# Designing a minibinder for a bacterial heat shock protein DnaJ domain protein

Target sequence: MYPFLVFSLPHDATDEQVEARYRALARVCPPDRAGAAFAIVGAAYEQLRNARARVRTRLFYREVDPAALWRDYAAWLRLRPRRRLSPAALARLIRGREGGAPRHP

Starting binder: SVDELLDLAVEVLAKKFGIKDKKKLRKELEKLYEEAEKHLKEEGLDDIPPEEKVVYVFEFAETLLELKREKEKQ

Predicted starting complex, target first:
């Protein structure tokens, strides 16, 4: 599973953003009720936990089949706890991606 | 609305990736939305609100564009 999609983070995410997303996901995916989701979150964290891991992950996935990538993403969306967000909140999520994270050449 | 969120997604992605042809990008996002509906239905997620599906399409499109940029750096 592509860890940037699991964490809902762009490729230029920082260590701080990864740590914050990990804590948020772990809170809603407890191992006793969401063991499969918790395992996916833990594996994604190891692939994102520092800048070198994030670079390695991006390079490893550069040849991935988009259809396979989407199937994995949909499977993750099934496993994670559902939250209903207002259209205004959804718009804020999209706007938040406009360029907040530091660039990493 | 779905249309409003798709327009917003086009603006954000076009600015982030330097895409000039926003009409083509909008059509590509609409195609991804149709593909997303098929995959989400296969996972039993056909009750997801249409506006929420736009966010998932947006994140996926952003990822594809980021991965394409990685390939071009080779």

All structures and binding outcomes here are computational predictions, and none has been measured experimentally.

## 1. E51D + E66D

This mutant is predicted to be neutral, so the starting design remains the parent. In binder helix 3, D51 packs against target L90, which E51 only grazes. D66 keeps the hydrogen bond to the target's H11 backbone but loses P10. Both acids are shortened, with little net effect.

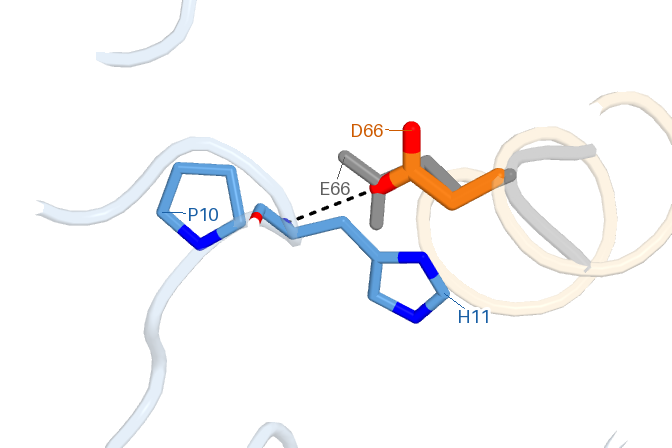
E66D beside target P10 and H11, with the old side chain gray, the new one orange and target residues blue. These views use one predicted model apiece and draw its polar contacts as dashes; some don't hold up in repeat predictions, and the text doesn't count them.

## 2. A9L + K71E

The pair is inferior by the score and is dropped. Position 9, in binder helix 1, hardly reaches target I94 with either side chain. K71, late in helix 3, lies against target R62 and forms a salt bridge with E63. Reversing its charge removes that bridge and most of the packing, a plausible source of the loss.

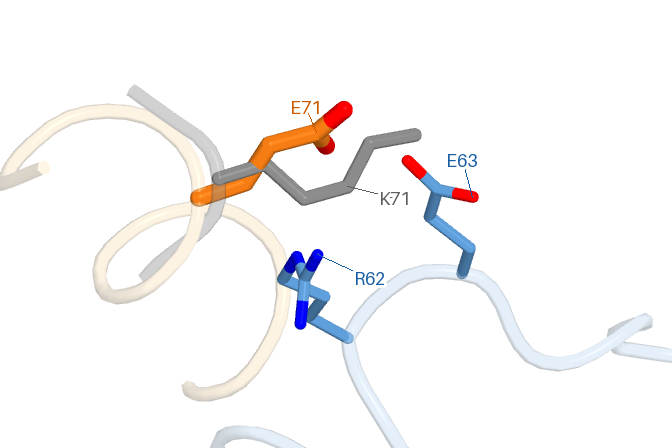
K71E with target R62 and E63.

## 3. Y56F + E59K

The predicted effect is neutral, and the parent stays. In helix 3, F56 gives up the hydrogen bond to target R80 but packs against R80 and P105 as well as Y73 and L77. K59 loses the glutamate's hydrogen bonds to target S8 and Y73 and its salt bridge with R97. The added packing may offset these polar losses.

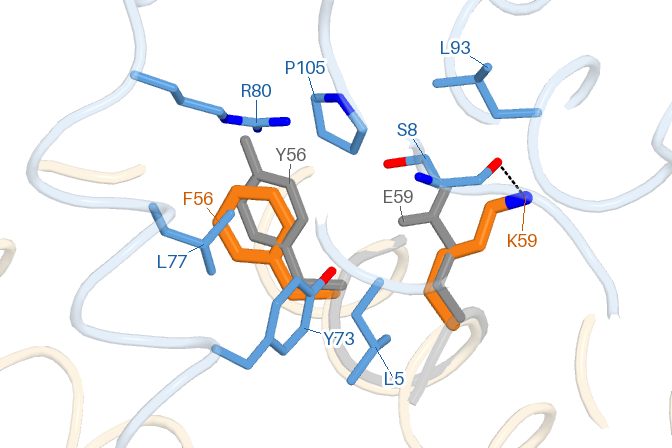
Y56F and E59K among target S8, Y73, L77, R80 and P105.

## 4. H39N + E70D

This mutant is superior by the score and becomes the parent. N39, in helix 2, rests on target W70 as the histidine does. In helix 3, D70 keeps the salt bridge with target R58 and trades packing there for a hydrogen bond to H11. Binder Q74 also gains a hydrogen bond to target R62. These polar additions may explain the gain, though neither replacement is tested alone.

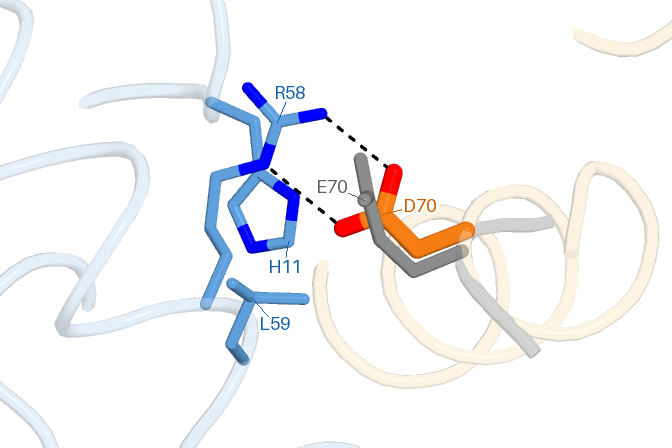
E70D near target H11 and R58.

## 5. E52Q + E62R

These replacements are predicted to be beneficial, and both are carried forward. E52 in helix 3 barely meets the target, whereas Q52 hydrogen-bonds to the backbone of target R83 and L85 and packs against L90 and P105. Unlike a carboxylate, its amide can donate hydrogen bonds as well as accept them. Binder R62 leaves the glutamate's partner, target R97, for P10. The pair prevails even though binder K15 loses its salt bridge with target E98.

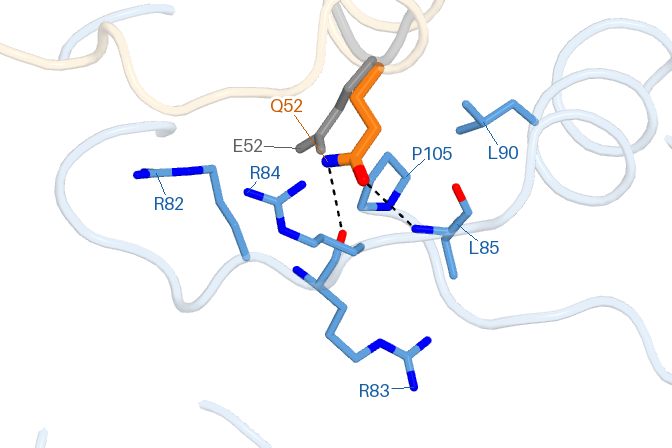
E52Q with target R83, L85, L90 and P105.

## 6. A36T + Q74F

The mutant is predicted to be strongly deleterious and is discarded. T36 in helix 2 still touches target W70, and F74 at the binder's tail adds packing against target L59 and R62. The contacts do not explain the drop. Threonine's branched side chain may suit the helix, or the space beside W70, less well than alanine.

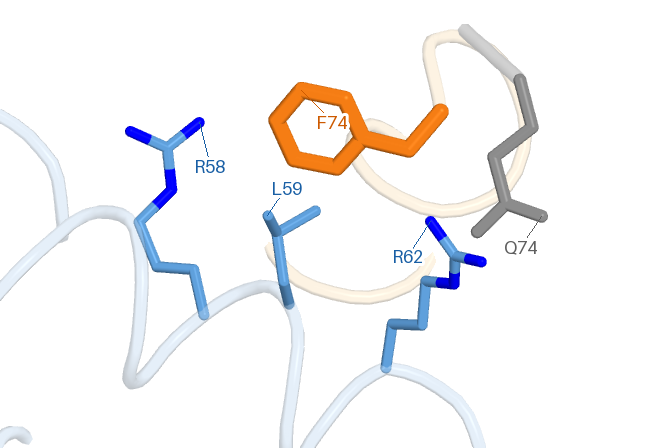
Q74F beside target L59 and R62.

## 7. N39Y + F58Y

Superior by the score, this mutant becomes the new parent. Y39 extends the asparagine's contact with target W70 to R71, and binder L32 and E35 now engage W70 too, the latter through a hydrogen bond. Position 58 in helix 3 stays against target I94. Fuller coverage of the large tryptophan ring by helix 2 is a likely contributor, and the pair wins despite losing the salt bridge from binder D47 to target R82.

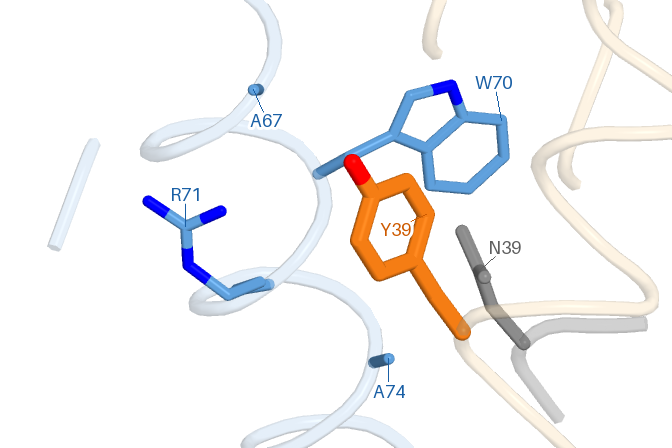
N39Y with target W70 and R71.

## 8. Q52F + E66M

The prediction is neutral, so neither replacement is kept. F52 cannot make the glutamine's hydrogen bonds, but it packs against target R82, L90 and P105. M66 stays on target P10 and H11 without the bond to the H11 backbone. Nonpolar packing seems able to stand in for polar contacts at these sites.

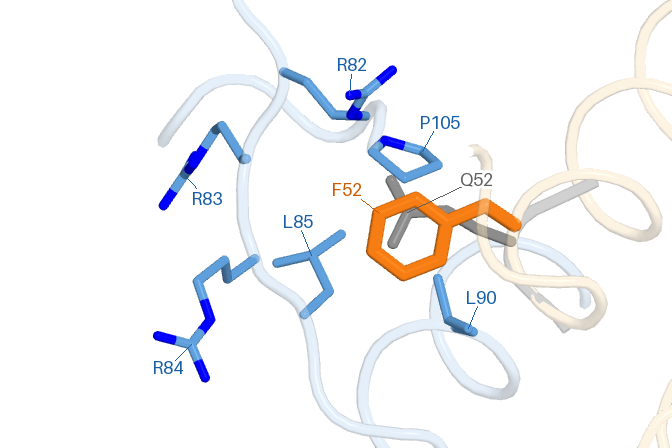
Q52F among target R82, R83, L85, L90 and P105.

## 9. E35M + P49G

This combination is predicted to be deleterious and is set aside. M35 packs against target A67 and W70 but loses the hydrogen bond to the tryptophan. In the loop before helix 3, G49 gives up the proline's contact with target R84 and probably adds flexibility. Either change could be responsible.

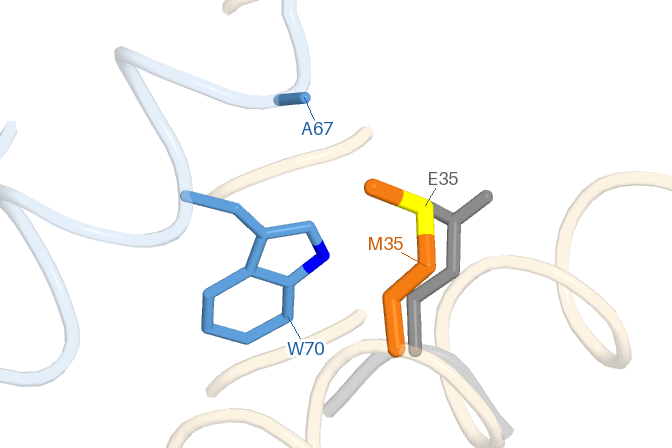
E35M beside target A67 and W70.

## 10. Y39I + E59D

By the score, the mutant is inferior to the parent, which stays. I39 touches target W70 but not R71. The shorter D59 keeps the hydrogen bond to target H104 and loses those to S8 and Y73. Since mutant 3 tolerates losing those bonds, reduced helix 2 packing may matter here: binder L40 and E43 both leave target A74.

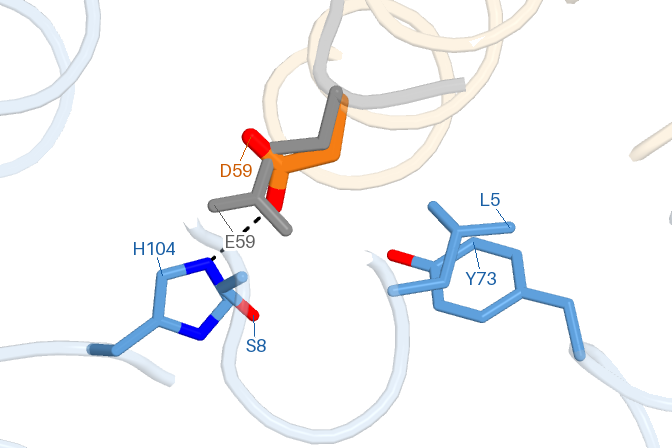
E59D with target S8, Y73 and H104.

## 11. L40I + V55L

The pair is far inferior by the score and is rejected. I40 in helix 2 loses the leucine's contact with target A74. L55 in helix 3 keeps target L90 and P105 but exchanges I94 for L93. Binder L32 and E35 also come away from target W70. Both replacements preserve hydrophobicity, so side-chain shape appears to matter.

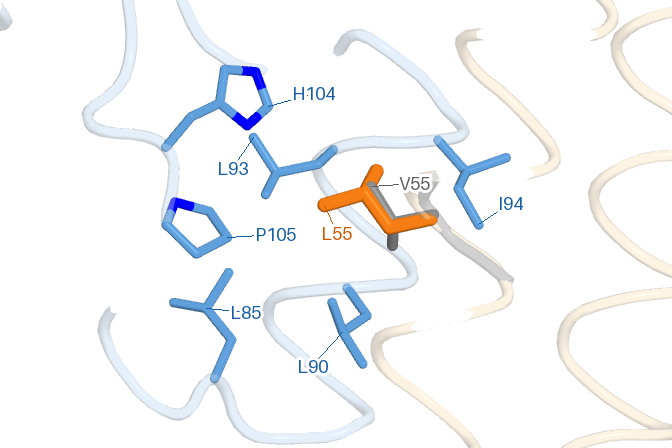
V55L among target L90, L93, I94 and P105.

## 12. Y39R + Q52L

A strongly deleterious effect is predicted, and the parent is retained. R39 keeps target W70 but loses R71, whose positive charge may repel it, and binder L32 and E35 again leave W70. L52 only brushes target R82 and L90. Mutant 8 manages without the glutamine's hydrogen bonds, so their loss alone is an unlikely explanation.

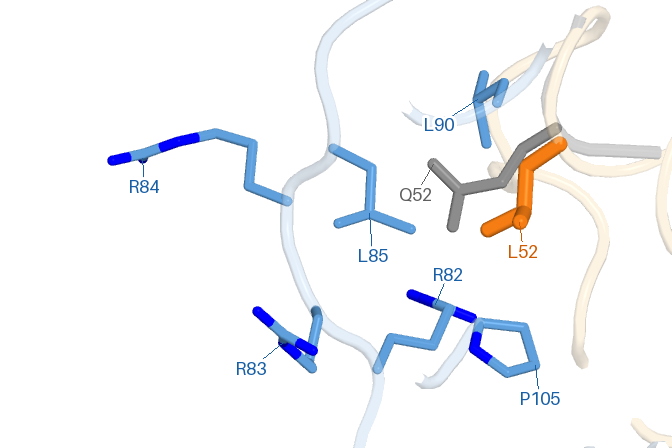
Q52L near target R82, R83, L85 and L90.

## 13. K16R + A36F

This mutant is far inferior by the score and goes no further. R16 in helix 1 gains a salt bridge with target D12, which the lysine hardly approaches, and F36 reaches target L77 as well as W70. Yet binder L32 and E35 lose W70. Together with mutant 6, this suggests that position 36 has little room for more than alanine.

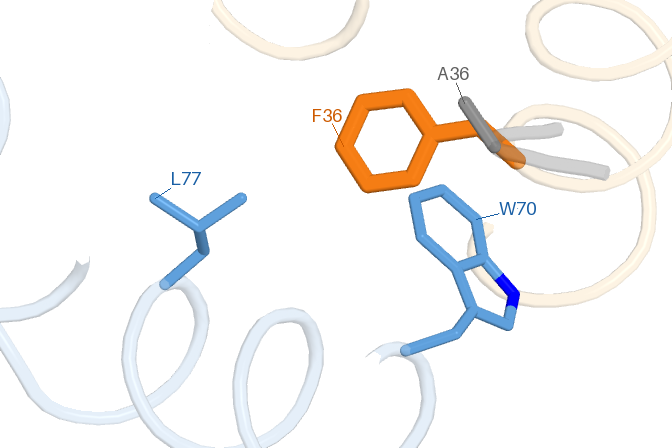
A36F against target W70 and L77.

## 14. Q52M + Y56I

These replacements are predicted to be neutral, leaving the parent unchanged. M52 loses the glutamine's backbone partners and only skims target R80 and L90. I56 keeps target Y73 and L77 and adds W70, while giving up packing and a backbone hydrogen bond at P105. Neither parental side chain appears indispensable.

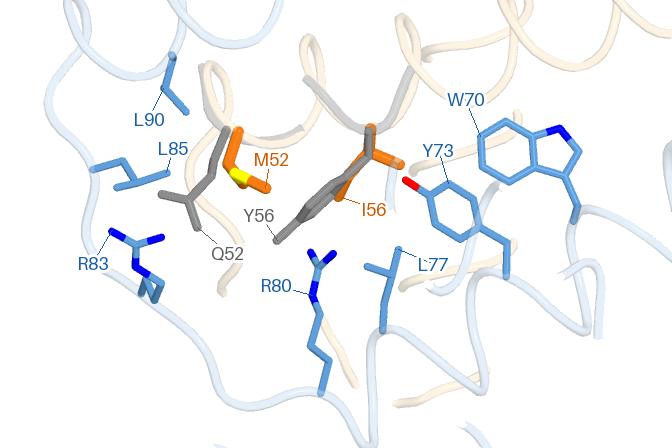
Y56I and Q52M with target W70, Y73, L77, R80 and L90.

## 15. L5M + Y56M

The mutant is predicted to be highly deleterious and is not adopted. Binder M5, in helix 1, keeps target L90 but loses A91. M56 packs against target W70, Y73, A74 and L77 and leaves P105, while binder Q52 loses its hydrogen bonds. Mutant 14 tolerates similar losses at 52 and 56, so the cost may lie with binder position 5 or with methionine's flexibility.

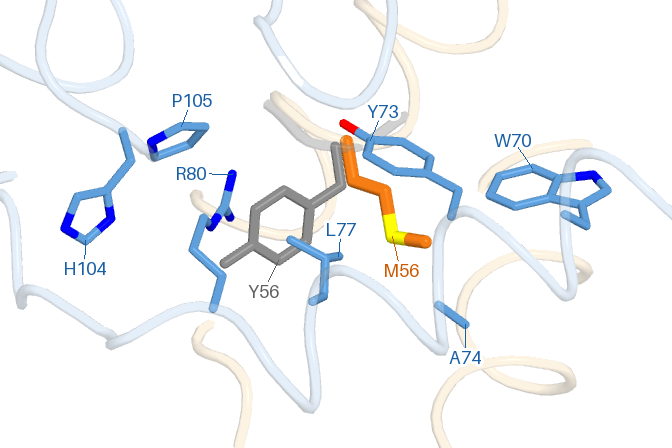
Y56M among target W70, Y73, A74, L77 and P105.

## 16. L8H + E35V

This pair is far inferior by the score, so the parent stands. Binder L8 in helix 1 packs against target A91, I94 and R95, whereas H8 offers only a hydrogen bond to R95. V35 loses the hydrogen bond to target W70 and scarcely contacts it. A polar ring probably suits the first patch poorly, and valine looks too short for the second.

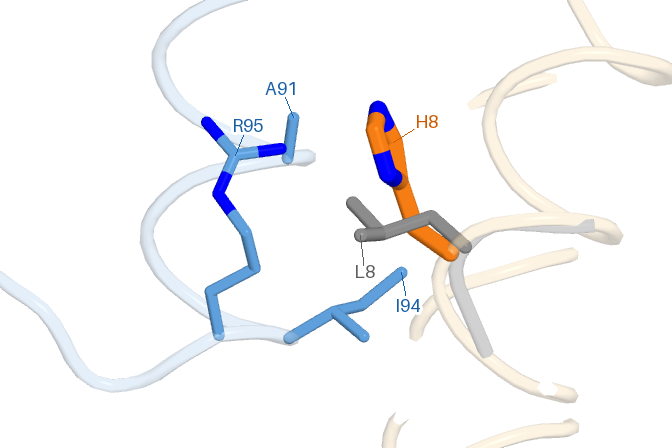
L8H beside target A91, I94 and R95.

## 17. L45M + F60L

The replacements are predicted to be deleterious and are dropped. M45, in the loop after helix 2, preserves the contacts with target L77 and R78. F60 in helix 3 spans target L5, L69, W70 and Y73, but leucine reaches only L69 and W70. Incomplete filling of this hydrophobic site is the likelier cause.

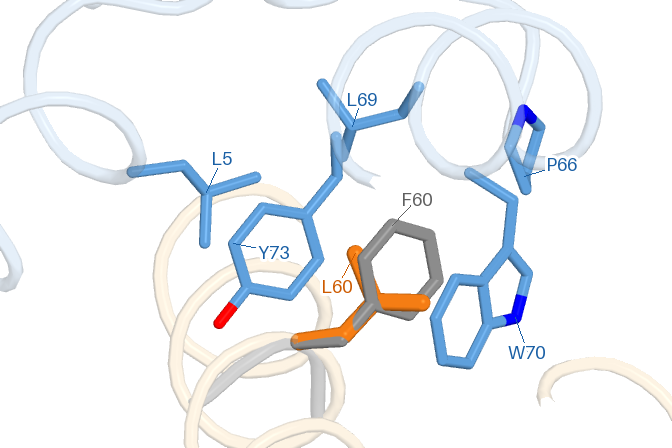
F60L among target L5, L69, W70 and Y73.

## 18. V55Q + F60Y

Inferior by the score, this mutant leaves the parent in place. Q55 brings a polar amide against target L90 and L93 and loses I94 and P105. Y60 gains a hydrogen bond to the target's P66 backbone but loses target L5. Both changes add polarity to largely nonpolar sites, which the new bond apparently does not repay.

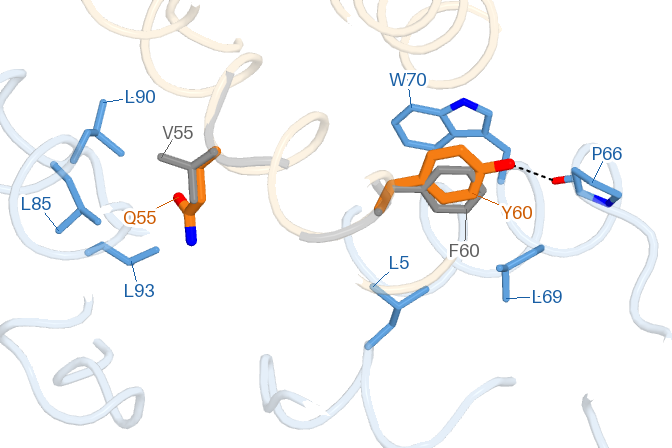
F60Y and V55Q with target L5, P66, L69, W70, L90 and L93.

## 19. Q52E + F60M

The predicted outcome is neutral, and the parent is kept. E52 retains only the packing against target L90, which tempers any credit given to Q52 in mutant 5. M60 reaches target L5, L69, W70 and Y73, just as phenylalanine does. Set against leucine and tyrosine, this suggests that covering the whole site matters more than aromaticity.

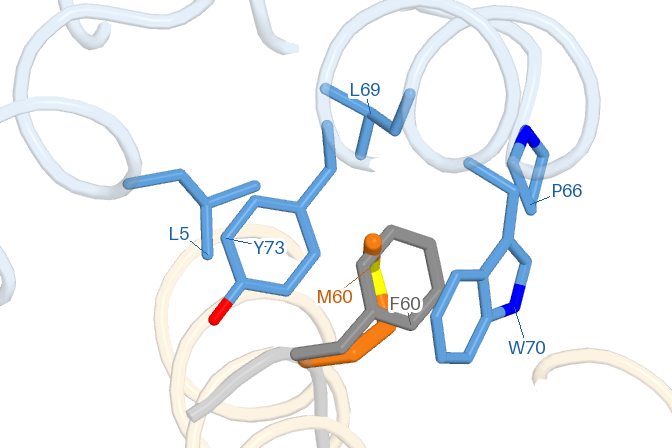
F60M among target L5, L69, W70 and Y73.

## The resulting design

The best design is mutant 7, which differs from the start by H39Y + E52Q + F58Y + E62R + E70D. It is far superior to the start by the score, and its interface is predicted with confidence.

Final binder: SVDELLDLAVEVLAKKFGIKDKKKLRKELEKLYEEAEKYLKEEGLDDIPPEQKVVYVYEFARTLLELKRDKEKQ

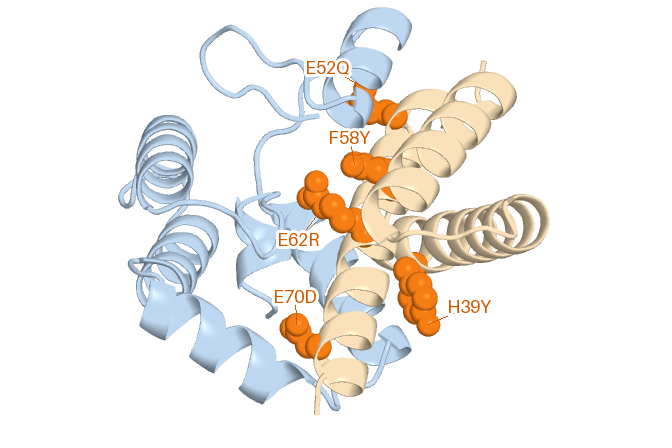
The whole final complex, with the target pale blue, the binder pale orange and side chains that differ from the start as orange spheres.

## What the target wants from a binder

Because replacements come in pairs, these preferences are inferences. The predictions favor close coverage of target W70 by binder helix 2: L32, a hydrogen-bonding E35, a small A36 and a tyrosine at 39 that also reaches target R71, with L40 on neighboring target A74. Binder position 60 needs a nonpolar side chain that spans target L5, L69, W70 and Y73, either phenylalanine or methionine. On the target's L90, A91 and I94 patch, the predictions favor leucines at binder positions 5 and 8 and valine at 55.

Toward the binder's tail, they favor complementary charges, with D70 facing target R58 and K71 facing target E63. Binder positions 52, 56 and 66 are more forgiving: Q52, Y56 and E66 all make hydrogen bonds, yet some nonpolar alternatives are predicted to be neutral.

The changes to avoid are added bulk at binder position 36, polar groups at 8, 55 or 60, charge reversal at 71, and replacements that pull helix 2 away from target W70. An extra salt bridge or hydrogen bond is not expected to compensate for disturbing this packing.